User: My target is a winged helix family transcriptional regulator from Streptomycetaceae, and my binder is a nanobody.

Target sequence: MPVRYPRAIALRTLCPQPPAAPRAGGGLTVDRDLRTASVDGRPLKLTYLEFELLAHLAAHPRQVHSRRQLMVQVWRQPAVGDIRTVDVHIARLRRKLGPAYRAAIATVRQVGYLYDPARVS

Starting nanobody: QVQLVETGGGLVQPGGSLRLSCAASGFTFYSAHMGWARQVPGKGLEWVSRIWTDGFIDYQDSVKGRFTISRDNAKSTVYLQMNSLKPEDTAVYYCAKLELSGDDIDALWGQGTQVTVSS

Modelled complex:
Amino acid sequence: MPVRYPRAIALRTLCPQPPAAPRAGGGLTVDRDLRTASVDGRPLKLTYLEFELLAHLAAHPRQVHSRRQLMVQVWRQPAVGDIRTVDVHIARLRRKLGPAYRAAIATVRQVGYLYDPARVS
Amino acid sequence: QVQLVETGGGLVQPGGSLRLSCAASGFTFYSAHMGWARQVPGKGLEWVSRIWTDGFIDYQDSVKGRFTISRDNAKSTVYLQMNSLKPEDTAVYYCAKLELSGDDIDALWGQGTQVTVSS
């Protein structure tokens, strides 16, 4: 299905003044010190590499990382072998983020992956 | 068929300003999401600013407050006003027509225009 942007983008334009009462655990959070991530206050059960991947992308919002860059920066391996493990981990991460938050991890085809804050509000 | 032509780049001193323009053709402009990305030498591609058809606007954190994106649907043109330029803003700037599908936020790209911020 071709979509202009996920519904999350459209919802961002509709929420400039939230209610006074805060949402419990709102949004997607990543804590590098505690090595935890959560969506809407619920902890995600991430493997070591899934967490490192998410944390790296979220630390550089709107920056597009090639598969080669991610192999070096996250897997800490030379980018000369099989880089398809990046794609597998992105898919696993998206599944664990769930339908409301998977859009935070965006693909720019033939270039790479990014954390895109415009797709998670 | 789709064409995006960037102009307005050049050499400018730190603190200066430039205005980039992107003339678009080959598609229904008013119904397209548009944006600017930049390729920083030795680094990667990053989104600088995007303007959606519903009026939502997004900026890279490092340019917020200094850069302003706008569009003129009558002229099929998107602009990037860049103020208070820093050496870190040196890059090739690409106009983009956003191509969205599922988890993808892809683009059709222009040829790019060089912006160099140097003393």

What site does it cover?

Expert: It covers an arginine-rich surface of loops, strands and helices. With each chain numbered sequentially, the nanobody's framework and CDR2 meet the target loop from P61 to V64, and CDR2 also reaches target D116 and A118. CDR3 pairs with the target strand around T107, among target R94, R102, R109 and R119. All structures and binding effects here are computed, and none has been tested experimentally.

User: Call the best design so far the template, and build each step on it. What do S31Y and D104Y do together?

Expert: Predicted affinity decreases sharply. Binder S31 in CDR1 has no stable contact, whereas D104 in CDR3 lies against target R109 and forms a salt bridge with it. The variant cannot be placed reliably on the target. Loss of the negative charge is a plausible cause, although this step does not separate the mutations.

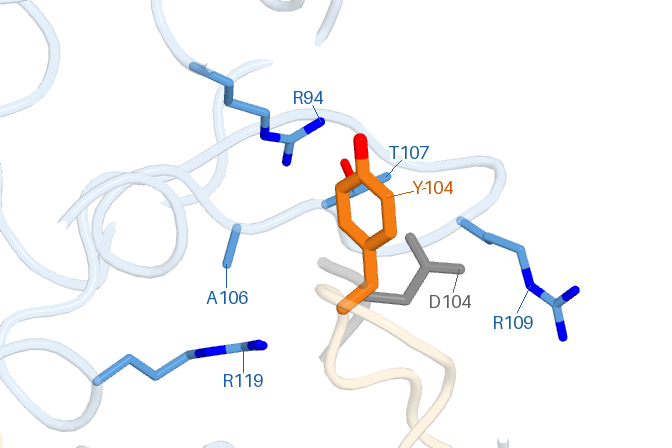
D104Y near target R94, T107, R109 and R119, with the old side chain gray, the new one orange and target residues blue. Dashes in these pictures mark polar contacts in a single prediction; the discussion ignores those that don't recur across predictions.

User: What about R50A in CDR2?

Expert: It causes a large decrease in predicted affinity. Binder R50 sits near the like charge of target R62, but also forms a salt bridge with target D116. Alanine removes both, and no dependable pose emerges. The bridge, or the arginine's bulk, probably matters more than any relief from repulsion.

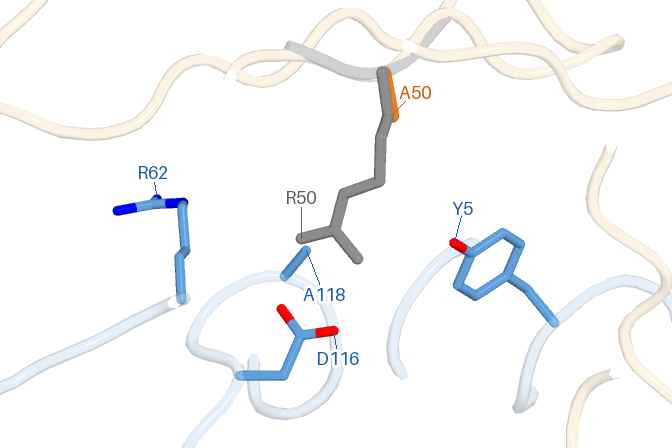
R50A with target R62, D116 and A118.

User: And D104K on its own?

Expert: Predicted affinity decreases steeply. Lysine puts a positive charge where aspartate pairs with target R109, and the binding geometry becomes uncertain. Repulsion from this arginine-rich patch is a likely explanation. The starting design remains the template.

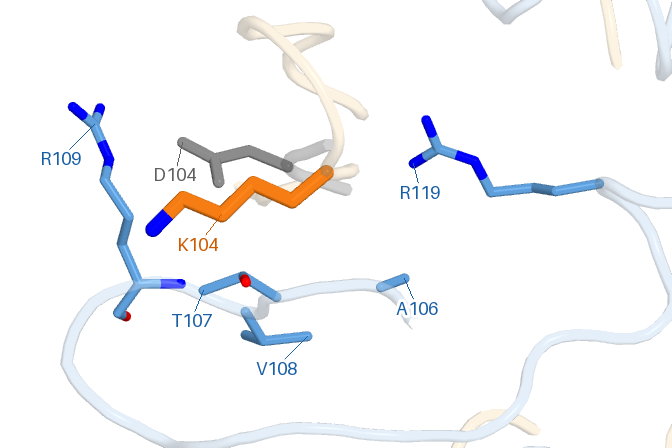
D104K beside target T107, V108 and R109.

User: How does Y30S in CDR1 fare?

Expert: Predicted affinity increases, and Y30S joins the template. Neither the large aromatic ring nor the small polar serine keeps a contact with the target, so the interface does not explain the gain.

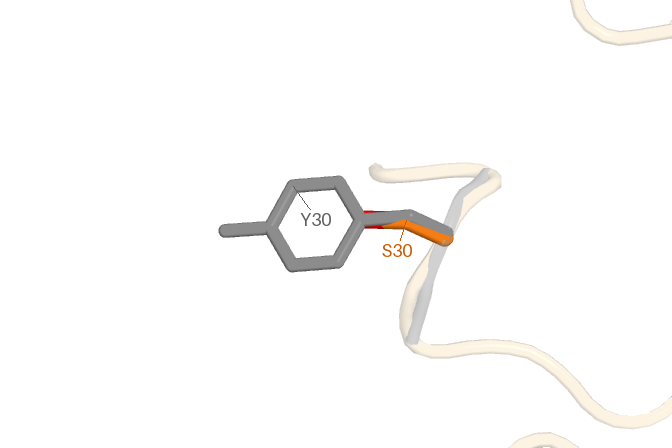
Y30S, with no target residue near enough to be drawn.

User: What happens with D58Y?

Expert: There is a large decrease in predicted affinity. Binder D58 in CDR2 rests against target R62 and A118 and forms a salt bridge with R62, despite the nearby negative charge of target D116. The tyrosine variant has no reliable placement, which suggests that a compact acid suits this spot better than a bulky neutral ring.

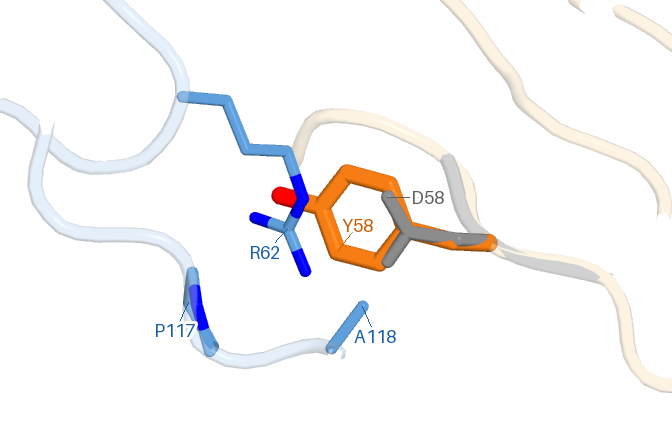
D58Y next to target R62, P117 and A118.

User: Does W52Y, also in CDR2, change anything?

Expert: It increases predicted affinity and is carried forward alongside Y30S. The tryptophan only grazes target A118, and the tyrosine has no persistent partner at this stage. The nanobody shifts on the target, so the smaller ring may let it settle better, but no direct contact accounts for the result.

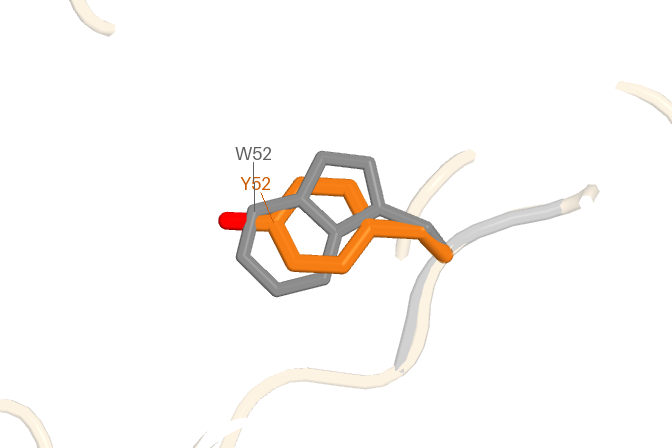
W52Y, with no target residue within drawing distance.

User: What if D54L and D106L are combined?

Expert: Predicted affinity decreases greatly. Binder D54 in CDR2 has no regular contact in this template, while D106 in CDR3 lies against target R109. With both acids replaced by hydrophobic leucines, no trustworthy pose is found. Losing an acid beside the arginine may be responsible, but either mutation could contribute.

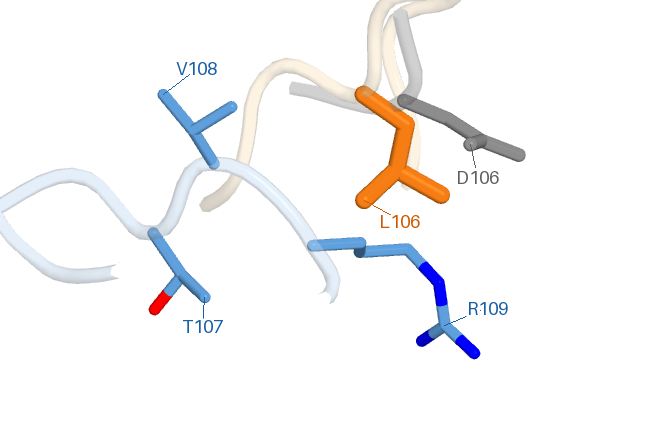
D106L alongside target T107, V108 and R109.

User: How about I105D with D106W?

Expert: This pair also decreases predicted affinity sharply. Binder I105 packs against target V108, and its backbone hydrogen-bonds to the backbones of target T107 and R109. Aspartate would bring a charge to that hydrophobic contact, while tryptophan would replace the acid next to target R109 with a large ring. Either might upset the strand pairing, though the variant's pose is too uncertain to tell.

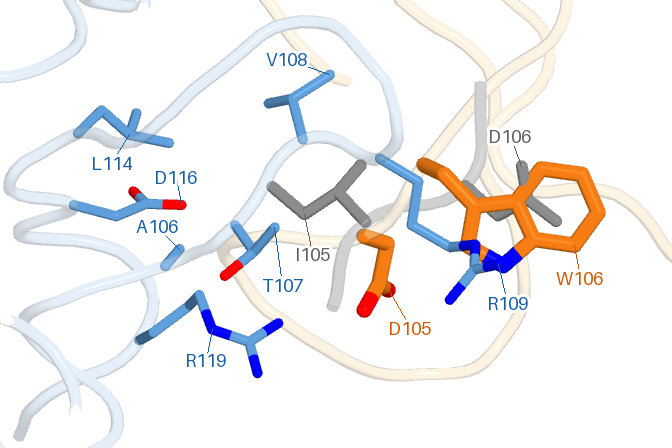
I105D and D106W with target A106, T107, V108, R109 and L114.

User: And Y59I together with D106S?

Expert: Predicted affinity decreases by a wide margin. Binder Y59 in CDR2 makes a backbone hydrogen bond to target R62, which the isoleucine only brushes. Likewise, the short serine scarcely reaches target R109, where aspartate packs. The pose moves, so binder E46 loses its contact with target Q63, and binder Q60 its hydrogen bond to the backbone of target P61. The disruption extends into the framework, but cannot be assigned to either mutation alone.

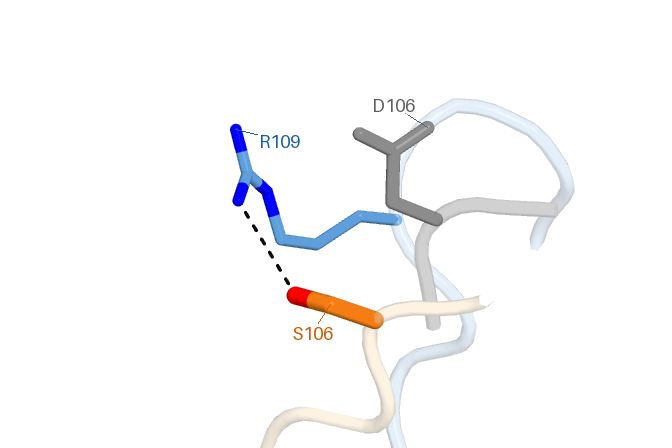
D106S beside target R109.

User: What do D54G and D104E give?

Expert: Predicted affinity is essentially unchanged, so the template stays. Binder position 54 has no lasting contact as aspartate or glycine. Glutamate at 104 still leans on target R109 but loses the salt bridge, while binder D106 gains one with that arginine. The neighboring acids seem able to share this role.

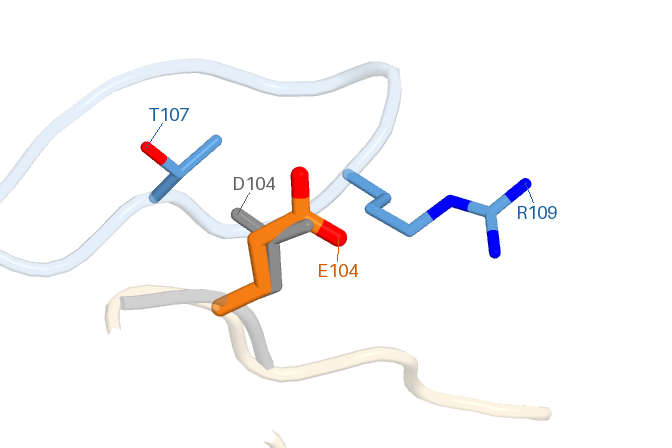
D104E near target T107 and R109.

User: What does D54G do alone?

Expert: Predicted affinity holds about level, and the mutation is not kept. Neither residue steadily engages the target, which fits a side chain that is dispensable in this template.

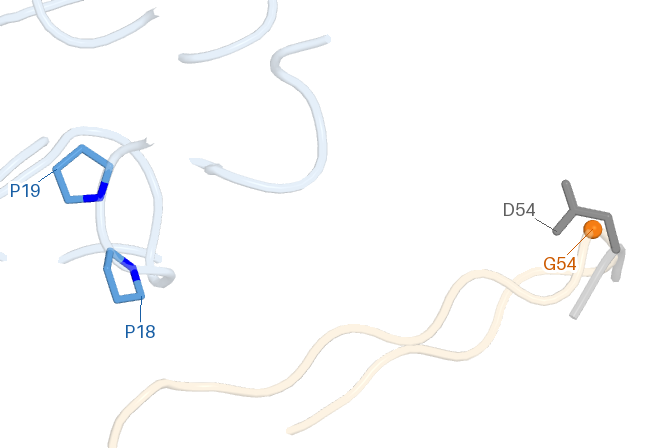
D54G with target P18 and P19.

User: And D106E?

Expert: It makes no appreciable difference to predicted affinity, and the template keeps aspartate. Both acids rest against target R109, so the position appears to tolerate extra length when the charge is preserved.

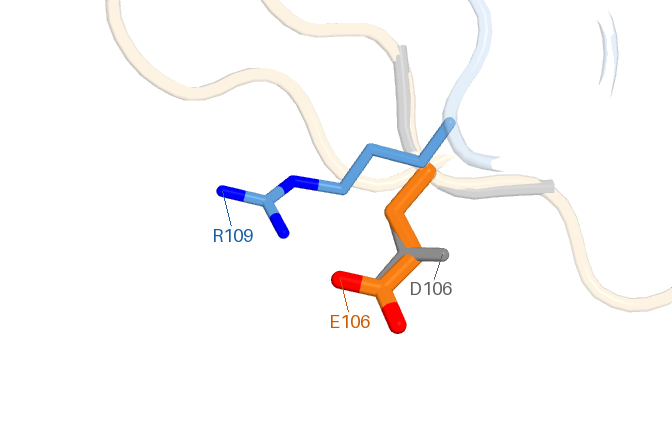
D106E next to target R109.

User: What comes of L100Y and D103E, both in CDR3?

Expert: Predicted affinity increases, and both enter the template. Binder L100 hardly reaches target R119, whereas tyrosine packs against both R119 and target P22. At binder position 103, glutamate retains the packing on target R94, the salt bridge to target R102 and the backbone hydrogen bond to target T107. It adds packing against R102 but gives up the salt bridge to R94. The broader ring and longer acid may fill the interface better, though their separate contributions are unknown.

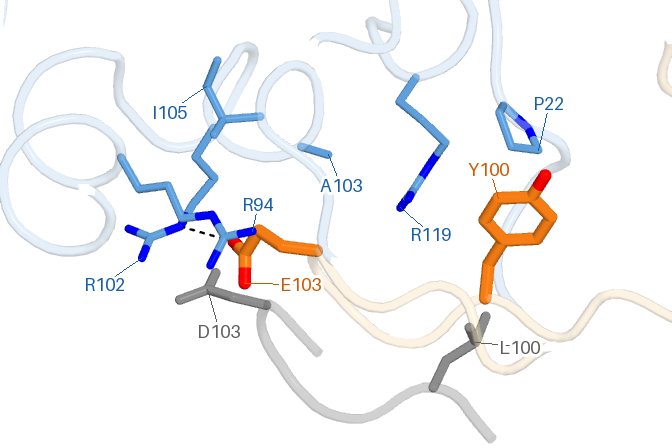
L100Y and D103E among target P22, R94, R102 and R119.

User: What about Y52R with Y100R?

Expert: The result is a large decrease in predicted affinity. In the current template, both binder tyrosines lie against target P22. Binder R52 finds no stable partner. Binder R100 gains a salt bridge to target D116 and a hydrogen bond to the backbone of target A103, but sits near the positive target R119. As the pose shifts, binder E46, W47 and D58 lose their packing on target Q63, V108 and R62, respectively. The new polar bonds apparently cannot make up for these changes.

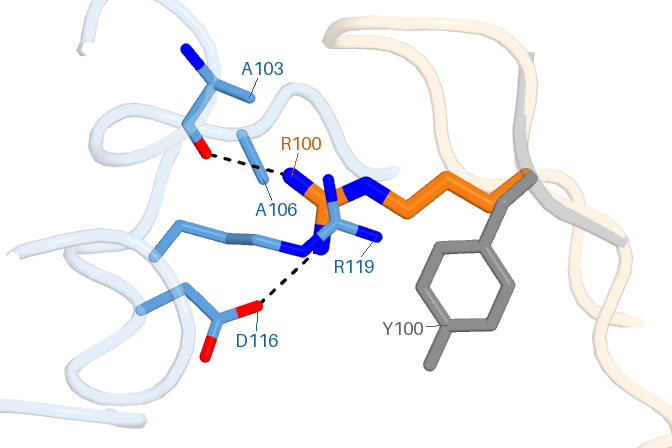
Y100R with target A103, A106, D116 and R119.

User: How does Y100D compare with the template?

Expert: Predicted affinity decreases markedly, and the model yields no convincing pose. Aspartate could in principle attract target R119, but it lacks the broad face that tyrosine lays against that residue and target P22. Packing seems to matter more here than complementary charge.

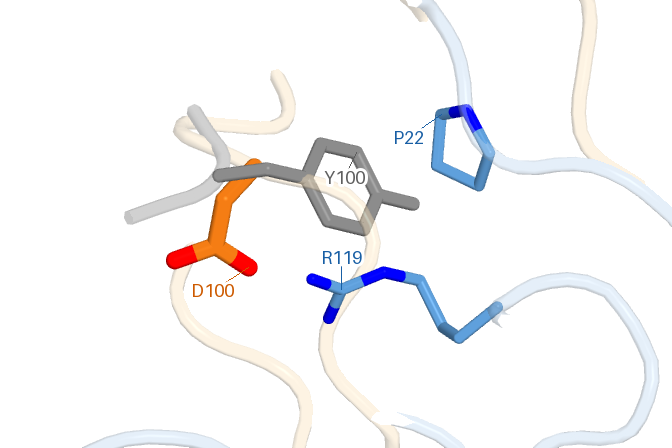
Y100D near target P22 and R119.

User: What is the effect of D54N?

Expert: Predicted affinity stays about the same, and the template is unchanged. Binder D54 now has a salt bridge with target R23, while the neutral asparagine rests on target P16 instead. Binder Y52 gains contact with target P18, and binder D58 loses its packing on target R62. These exchanges may roughly cancel.

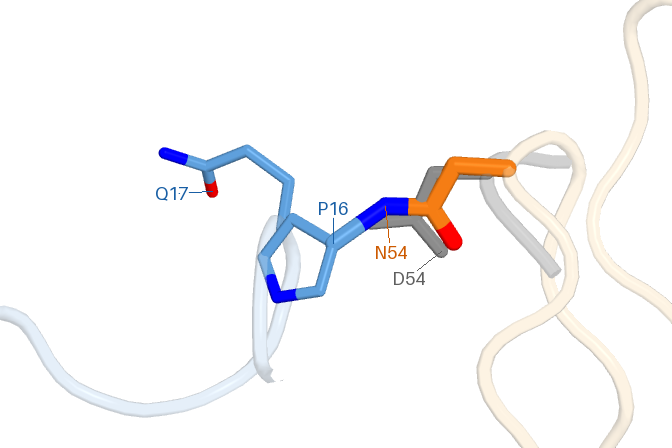
D54N beside target P16 and Q17.

User: And Y52V?

Expert: Predicted affinity decreases, so tyrosine stays. Its ring lies on target P22, whereas the smaller valine only skims target C15 and P16. The nanobody repositions, with binder W47 losing its packing on target V108, and binder D58 its packing on target R62 and A118. A new salt bridge between binder D106 and target R109 apparently does not compensate.

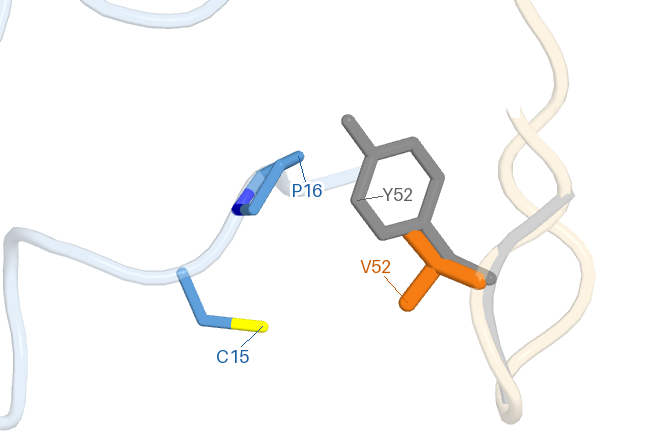
Y52V with target C15 and P16.

User: What does D58Y do on this template?

Expert: Again, predicted affinity decreases sharply. Binder D58 still touches target A118 and forms its salt bridge with target R62, and the tyrosine variant again cannot be positioned with confidence. The preference for aspartate seems to survive the changes elsewhere.

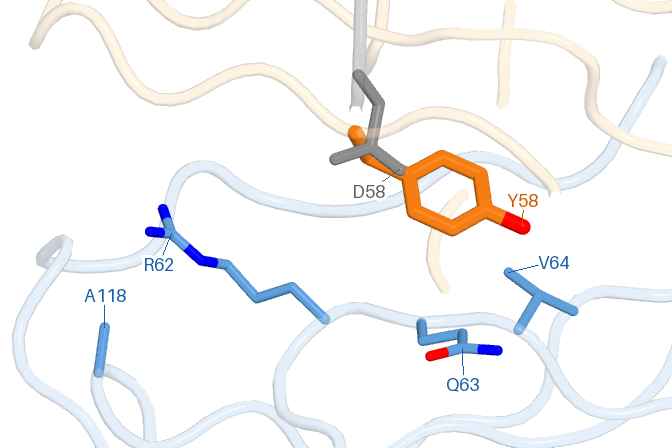
D58Y near target R62, Q63, V64 and A118.

User: Which design comes out best overall?

Expert: It is the template carrying Y30S, W52Y, L100Y and D103E. Its predicted affinity is far higher than the starting design's, and its interface is modeled with confidence.

Final sequence: QVQLVETGGGLVQPGGSLRLSCAASGFTFSSAHMGWARQVPGKGLEWVSRIYTDGFIDYQDSVKGRFTISRDNAKSTVYLQMNSLKPEDTAVYYCAKLEYSGEDIDALWGQGTQVTVSS

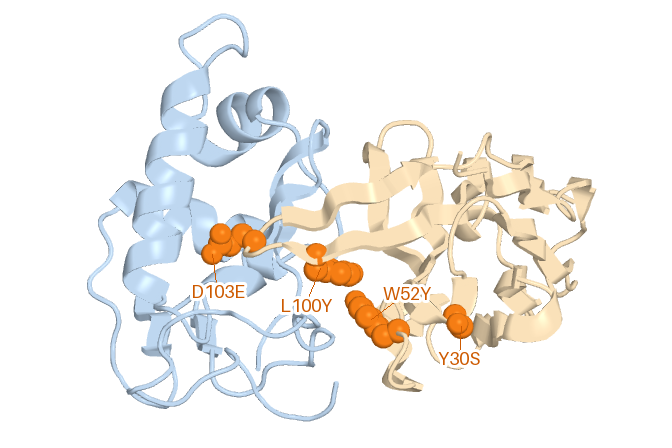
The whole final complex, with the target pale blue, the binder pale orange and the side chains that differ from the start as orange spheres.

User: So what does this target want from a binder?

Expert: The predictions favor backbone pairing in two places, supported by hydrophobic packing. Binder L45 and W47 pair with target V64 and R62, while binder E103 and I105 pair with the stretch from target T107 to R109. Binder W47 and I105 also cover target V108.

Around those anchors, they favor acids facing the target's arginines: binder D58 and D61 at R62, binder E103 at R102, and aspartate or glutamate at binder positions 104 and 106 beside R109. Binder R50 supplies the opposite pairing, with target D116. Tyrosine is preferred at binder positions 52 and 100 near target P22, although the gain from Y100 is seen only together with E103. Serine is favored over tyrosine at binder position 30 for no evident interface reason, and position 54 tolerates glycine or asparagine.

The predictions argue against cutting binder R50 back to alanine, a bulky ring at 58, valine at 52, a positive charge at 104, or a charged replacement for Y100. They also suggest caution about charging binder position 105 or removing the acid at 106, though that evidence comes only from combined mutations.